Researcher: The target is a carrier domain-containing protein from Nocardioidaceae, possibly just one domain of it.

Its sequence: MTIDTTEATLDRVGEAITDVIGPDHSAGTLTADTLLFGSLPELDSLALVELITVLEDRFGFEMDEDDINAEVFESVGSLAEYVGAQLG

The starting antibody Fv: VH: EVQLVESGGGLVQPGGSLRLSCAASGFSRRLYIMHWVRQAPGKGLEWVASILAAIPSLSYADSVKGRFTISADTSKNTAYLQMNSLRAEDTAVYYCARNDYKRGSGRYRLYWGQGTLVTVSS VL: DIQMTQSPSSLSASVGDRVTITCRASQSIGNGLAWYQQKPGKAPKLLIYSASSLQSGVPSRFSGSRSGTDFTLTISSLQPEDFATYYCQQDYFLPWTFGQGTKVEIK

Folding the sequences together gives this model.
Amino acid sequence: MTIDTTEATLDRVGEAITDVIGPDHSAGTLTADTLLFGSLPELDSLALVELITVLEDRFGFEMDEDDINAEVFESVGSLAEYVGAQLG
Amino acid sequence: EVQLVESGGGLVQPGGSLRLSCAASGFSRRLYIMHWVRQAPGKGLEWVASILAAIPSLSYADSVKGRFTISADTSKNTAYLQMNSLRAEDTAVYYCARNDYKRGSGRYRLYWGQGTLVTVSS
Amino acid sequence: DIQMTQSPSSLSASVGDRVTITCRASQSIGNGLAWYQQKPGKAPKLLIYSASSLQSGVPSRFSGSRSGTDFTLTISSLQPEDFATYYCQQDYFLPWTFGQGTKVEIK
Repeated sequence: MTIDTTEATLDRVGEAITDVIGPDHSAGTLTADTLLFGSLPELDSLALVELITVLEDRFGFEMDEDDINAEVFESVGSLAEYVGAQLG
Repeated sequence: EVQLVESGGGLVQPGGSLRLSCAASGFSRRLYIMHWVRQAPGKGLEWVASILAAIPSLSYADSVKGRFTISADTSKNTAYLQMNSLRAEDTAVYYCARNDYKRGSGRYRLYWGQGTLVTVSS
Repeated sequence: DIQMTQSPSSLSASVGDRVTITCRASQSIGNGLAWYQQKPGKAPKLLIYSASSLQSGVPSRFSGSRSGTDFTLTISSLQPEDFATYYCQQDYFLPWTFGQGTKVEIK
């Protein structure tokens, strides 16, 4: 039974985002609906690469090159869903 | 083992165009960003443009925005800088650089090519 | 844009001297600071990444440190081959910004 891990994953992904772009970022309180790459100016291509590295390290997976795309990084929710699927 | 090779530099008149290439070999291609950085003769280093090819995501220095276009051809493992409307102040050695992820090394690693000279002169 | 203030602009030192070059960022960049060595006619060579991590193949006499937004490159015992220009670079955000360089001359 791992239902609560989805919510915990969302929180941990949000922490990783904040650690990468700083606590004073323009997105405010991060929720699953918060838009990310393309909508959040602090998350540029360098920050995105760092975020991937942080997520891989903290969650213990290696992101497939084909999964590095706009759909996965569209929102906090879509990223957390992806990360959760890698743990499964 | 890893190598970046720039090409396409030369002498061009103001208002002219050049296309620079950066051929990469020996890289994993797991996660990378390609950059162009230039250095005018006797001057320091200036970032020009970057591309994260997978998405893609492109960024430009204000000094070149609207005149230069960065692109990548992943099948050829090559990045490009199309330079239009060239000015004397664009004269520089142009380096390509590549951020590449290596597991266990912490963040990303940065590799540099040897540079290609662009001279913009009447 | 993050401004990198590098000092000194040049220095002269003898073989065996301890050399210190500093770089200050105009805002927090965490450990997102690299140090480069550049010799005439050559591409920049990465010495230190992430403020204090030594690049593979770089002699251990080179080291980097951070205190807040102040960063230091130290050469513990200067060698003749260390004659070069040194640059700091923040790689935390685009646009990348570089210090203006420090030319190190051997007496």

What is the site like?

Modeller: It spans helices and loops, with hydrophobic residues such as Phe37, Leu46, Leu48, Val49 and Ile68 among acidic ones such as Asp44, Glu50, Asp57 and Glu65. Antibody numbering runs sequentially along each chain. All structures and binding outcomes here are computed estimates, with nothing measured.

Researcher: What does heavy H35G, in CDR-H1, do?

Modeller: It scores level with the start, which stays the best design so far. His35 only grazes target Leu46, and glycine makes no lasting contact, although the pose changes.

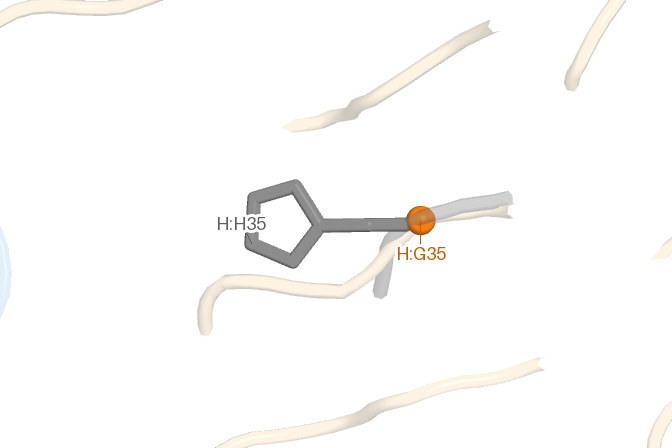
Heavy H35G, with no target residue near enough to draw; close-ups show old side chains gray, new ones orange and target residues blue. Only one of the repeated predictions is pictured each time, with dashes for its possible hydrogen bonds; the text goes by what most predictions agree on, which may be fewer bonds.

Researcher: And heavy S57T, in CDR-H2?

Modeller: Predicted binding is essentially unchanged, so it is not kept. Serine rests against target Phe37, while threonine only brushes Phe37, Asp44, Ser45 and Leu48. Heavy Ile55 picks up target Phe73, without apparent benefit.

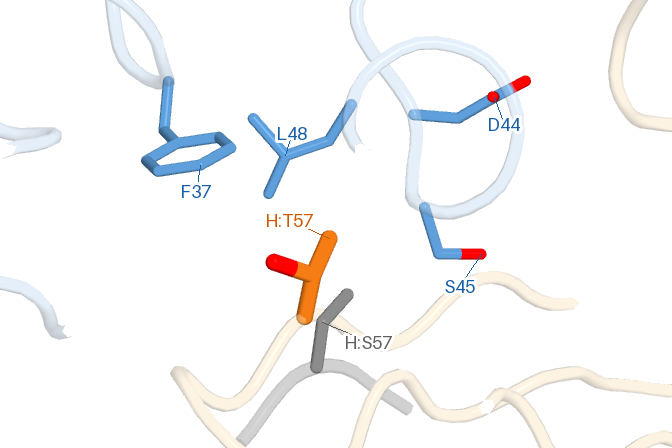
Heavy S57T beside target Phe37, Asp44, Ser45 and Leu48.

Researcher: What about heavy L31R/I55F with light L94N?

Modeller: Predicted binding is far weaker. In the start, heavy Leu31 meets target Val49, Ile52 and Ile68, heavy Ile55 meets Phe37, Leu48 and Asn69, and light Leu94 covers Leu46. Adding charge, bulk and polarity at these hydrophobic contacts may be costly, but the design has no reliable pose to show how.

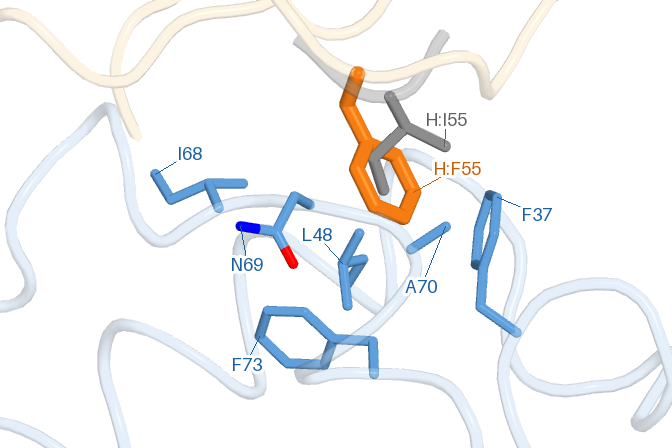
Heavy I55F near target Phe37, Leu48, Ile68, Asn69 and Phe73.

Researcher: How does heavy R30N/R107S fare?

Modeller: It scores about the same as the start and is set aside. In CDR-H1, Asn30 hydrogen-bonds to target Glu65, which Arg30 hardly reaches. In CDR-H3, Ser107 gives up arginine's salt bridge to target Glu50. These and other shifts may cancel.

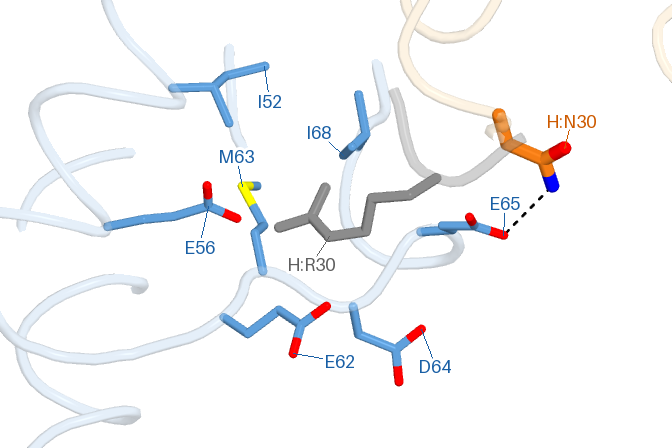
Heavy R30N near target Glu62, Asp64, Glu65 and Ile68.

Researcher: What happens with light D91I/L94D, in CDR-L3?

Modeller: The pair is expected to hurt. Asp91 only skims target Leu46, but Leu94 packs against it and makes a backbone hydrogen bond to target Asp44. A carboxylate would plausibly suit neither neighbour, though the new pose is too uncertain to confirm that.

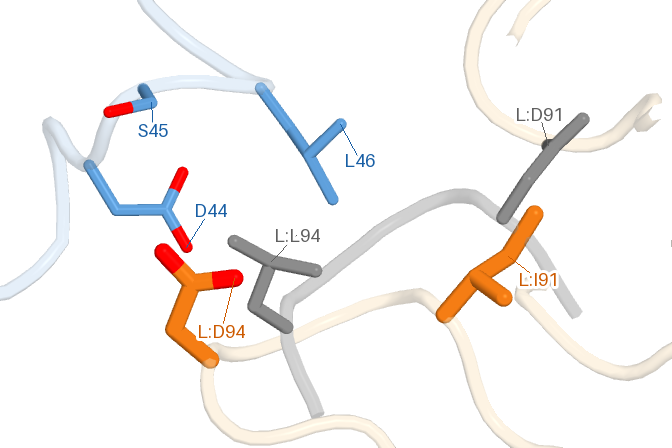
Light D91I/L94D beside target Asp44, Ser45 and Leu46.

Researcher: And heavy I33N with light Y92I/F93L?

Modeller: The modelled interaction holds steady, and the start remains. Heavy Ile33, in CDR-H1, lies against target Ser45, Leu46 and Val49; asparagine trades Val49 for hydrogen bonds to Ser45. Light Ile92 loses tyrosine's hydrogen bond to the target Val20 backbone, while light Leu93 settles against Glu42 and Asp44.

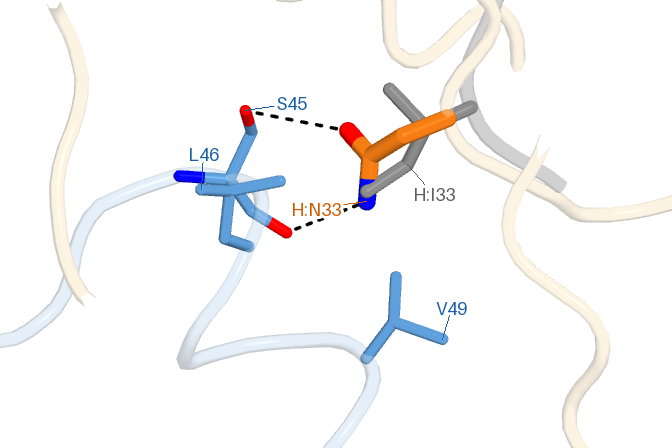
Heavy I33N facing target Ser45, Leu46 and Val49.

Researcher: What about heavy I33W/A54S?

Modeller: It is predicted to destabilize the complex greatly, and no dependable pose emerges. Tryptophan may be too large for the spot where isoleucine and asparagine both fit. Serine also makes Ala54's contact with target Ile68 polar, so the cause stays open.

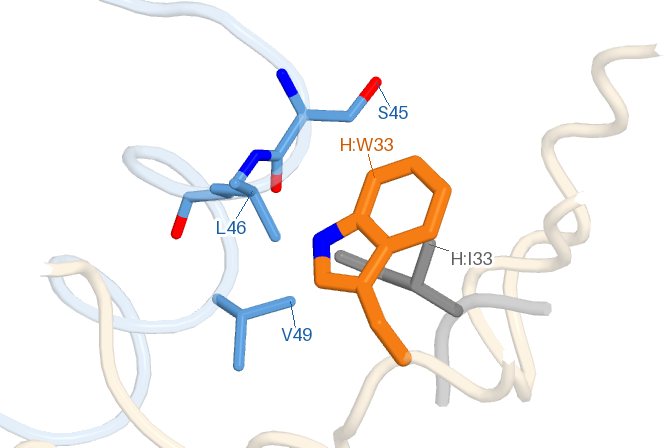
Heavy I33W with target Ser45, Leu46 and Val49.

Researcher: How about heavy I55Y/Y101F?

Modeller: This scores below the start. A ring replaces the isoleucine nestled against target Phe37 and Leu48, and Phe101, in CDR-H3, lacks the hydroxyl that bonds to target Glu56. Either could matter, and the predicted placement is unreliable.

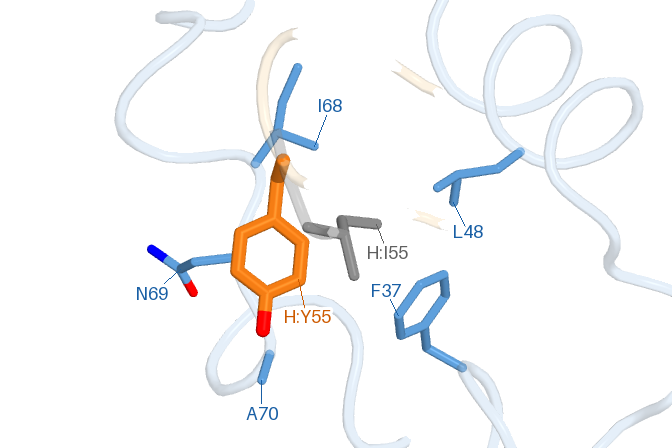
Heavy I55Y near target Phe37, Leu48, Ile68 and Asn69.

Researcher: What comes of heavy G106N with light Y92W/F93T?

Modeller: Predicted binding hardly moves, so nothing carries forward. Heavy Gly106, in CDR-H3, grazes target Thr53, and asparagine finds no stable partner. Light Trp92 drops the bond to target Val20, and light Thr93 stays peripheral. Heavy Arg107 loses its Glu50 salt bridge, which again seems dispensable.

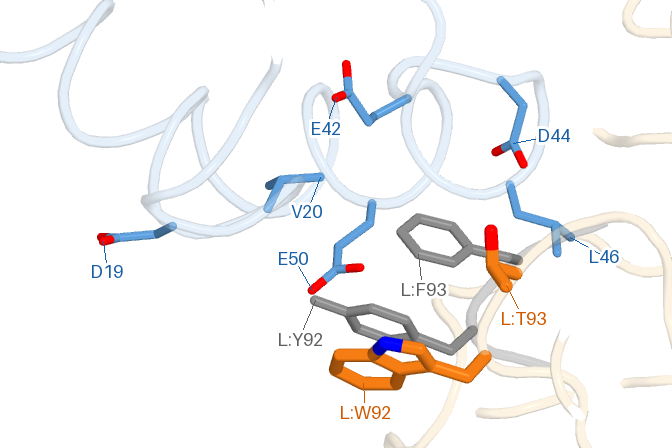
Light Y92W/F93T near target Val20, Glu42, Asp44, Leu46 and Glu50.

Researcher: And heavy L52T/R103N/R107Y?

Modeller: The modelled interaction gets weaker, with no trustworthy pose. Threonine shortens CDR-H2's Leu52, which sits against target Ser45 and Leu48, and the arginines pairing with target Glu62 and Glu50 both go. Serine at 107 is tolerated earlier, so losing that charge alone is an unlikely explanation.

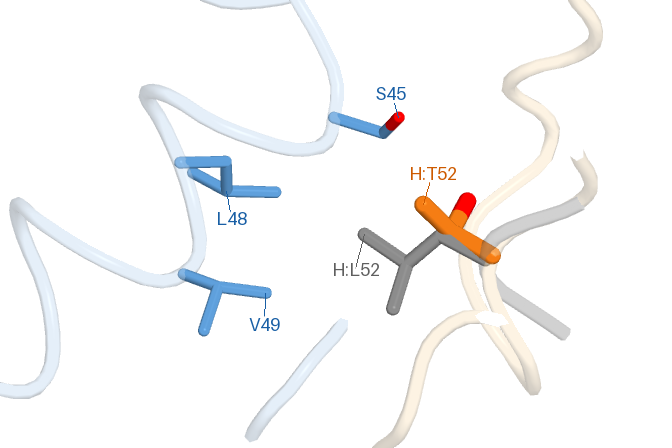
Heavy L52T, overlaid on the earlier pose, with target Ser45, Leu48 and Val49.

Researcher: What does heavy G106R do?

Modeller: It is expected to help, and becomes the best design so far. Arginine packs against target Thr53, which glycine scarcely reaches, and its charge plausibly suits this acidic surface. Heavy Ser57 gains a hydrogen bond to the target Ser45 backbone. The gain comes despite losing heavy Arg107's salt bridge, light Leu94's hydrogen bond and light Trp96's contact with target Leu46.

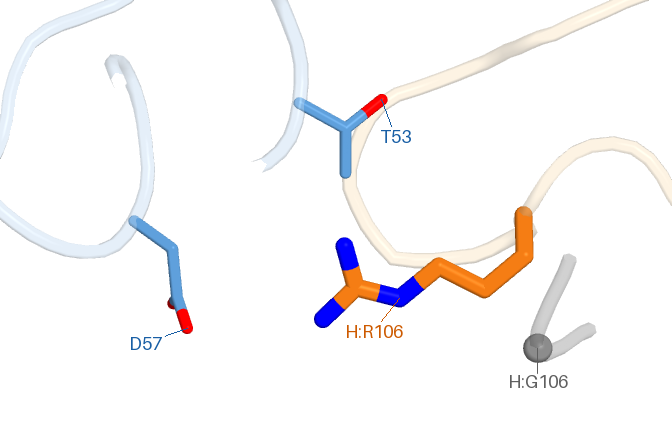
Heavy G106R beside target Thr53 and Asp57.

Researcher: On that background, what about heavy R29I/R30S/I55V?

Modeller: Predicted binding is weaker than with G106R alone. Ile55 here reaches target Phe37, Leu48, Ile68, Asn69 and Phe73, whereas the shorter valine keeps only Phe37. Positions 29 and 30 also lose their charge and faint contact with target Glu65. A new salt bridge from heavy Arg103 to target Glu56 apparently cannot compensate.

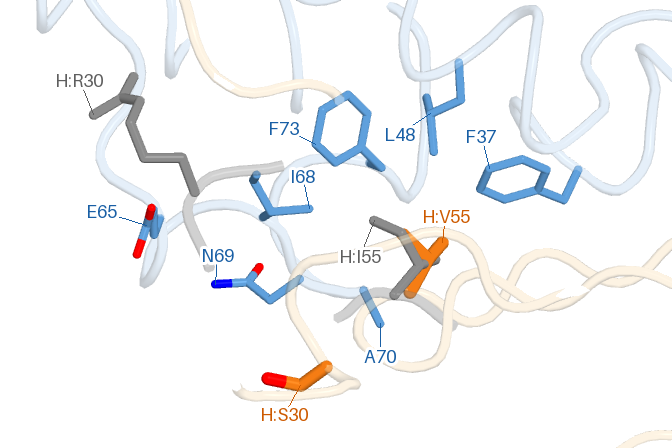
Heavy I55V/R30S with target Phe37, Leu48, Glu65, Ile68 and Phe73.

Researcher: And heavy N99S with light Y92R?

Modeller: This is predicted to stabilize the complex, and both mutations join G106R. Light Tyr92 by now only brushes target Leu46, while arginine bonds to the Val20 backbone and forms a salt bridge with Glu50. Heavy Ser99, in CDR-H3, loses a marginal contact with Leu46. Arginine looks the likelier contributor, but neither is tested alone.

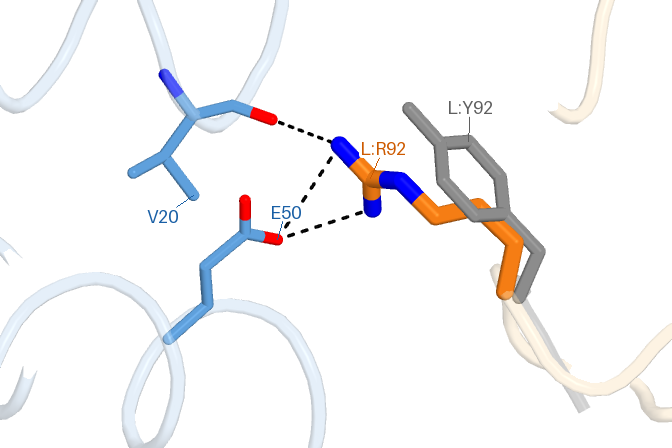
Light Y92R with target Val20 and Glu50.

Researcher: How does heavy I55V/Y101F compare?

Modeller: It scores below the best design so far. Valine keeps target Phe37 and Ile68 and gains Leu48, but loses Asn69 and Phe73. Position 101 packs against target Val49 with either ring, so valine's shorter reach is a plausible, unproven cause.

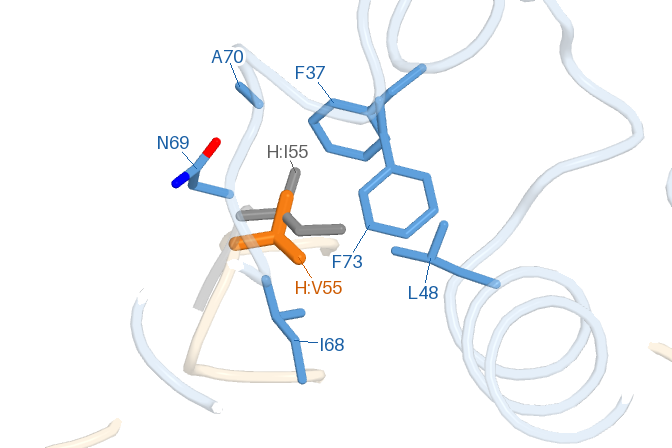
Heavy I55V among target Phe37, Leu48, Ile68, Asn69 and Phe73.

Researcher: What about heavy L31T/S57L/S105T?

Modeller: The modelled interaction gets stronger, and all three are kept. Thr31 exchanges leucine's packing on target Val49 and Ile52 for hydrogen bonds to Glu65 and contact with Ile68. Leu57 gives up serine's hydrogen bond but spreads across target Phe37, Asp44, Ser45 and Leu48. Position 105, in CDR-H3, still only grazes target Thr53. Light Arg92 loses its salt bridge and heavy Ile55 its Phe73 contact. Positions 31 and 57 probably explain the gain, though neither is isolated.

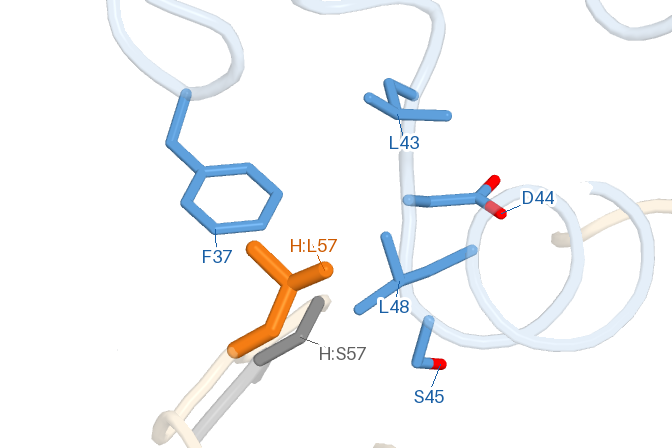
Heavy S57L beside target Phe37, Leu43, Asp44, Ser45 and Leu48.

Researcher: Which design is best overall?

Modeller: The one with heavy L31T/S57L/N99S/S105T/G106R and light Y92R. Its predicted binding is far stronger than the start's, with moderate confidence in the interface.

Its sequence: VH: EVQLVESGGGLVQPGGSLRLSCAASGFSRRTYIMHWVRQAPGKGLEWVASILAAIPLLSYADSVKGRFTISADTSKNTAYLQMNSLRAEDTAVYYCARSDYKRGTRRYRLYWGQGTLVTVSS VL: DIQMTQSPSSLSASVGDRVTITCRASQSIGNGLAWYQQKPGKAPKLLIYSASSLQSGVPSRFSGSRSGTDFTLTISSLQPEDFATYYCQQDRFLPWTFGQGTKVEIK

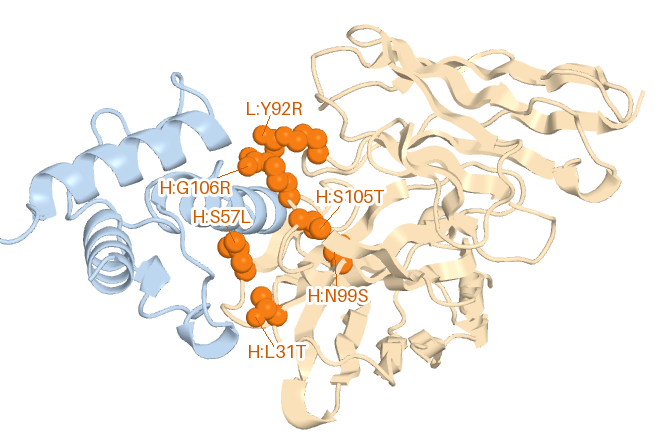
The final complex, with the target pale blue, the binder pale orange and mutated side chains as orange spheres.

Researcher: So what does this target want from a binder?

Modeller: The predictions favor aliphatic side chains over its hydrophobic patch: heavy Ile55 and Leu57 around target Phe37 and Leu48, and heavy Ile33 and light Leu94 on Leu46. Heavy Ala54 adds a small contact with target Ile68, and Tyr101 meets Val49 and Glu56.

For the acidic residues, they favor arginines and hydrogen-bond donors. In the final model, heavy Arg106 pairs with target Glu50 and Asp57, Arg103 with Glu62, Arg29 with Glu65 and Arg30 with Asp66, while Thr31 bonds to Glu65. Only G106R shows a benefit on its own.

They disfavor larger or smaller replacements for heavy Ile55, tryptophan at heavy 33, and polar or acidic residues at light 94. Arginine is no universal answer either, since heavy L31R belongs to a much lower-scoring design. Each of these cautions rests on combined mutations, so they remain inferences.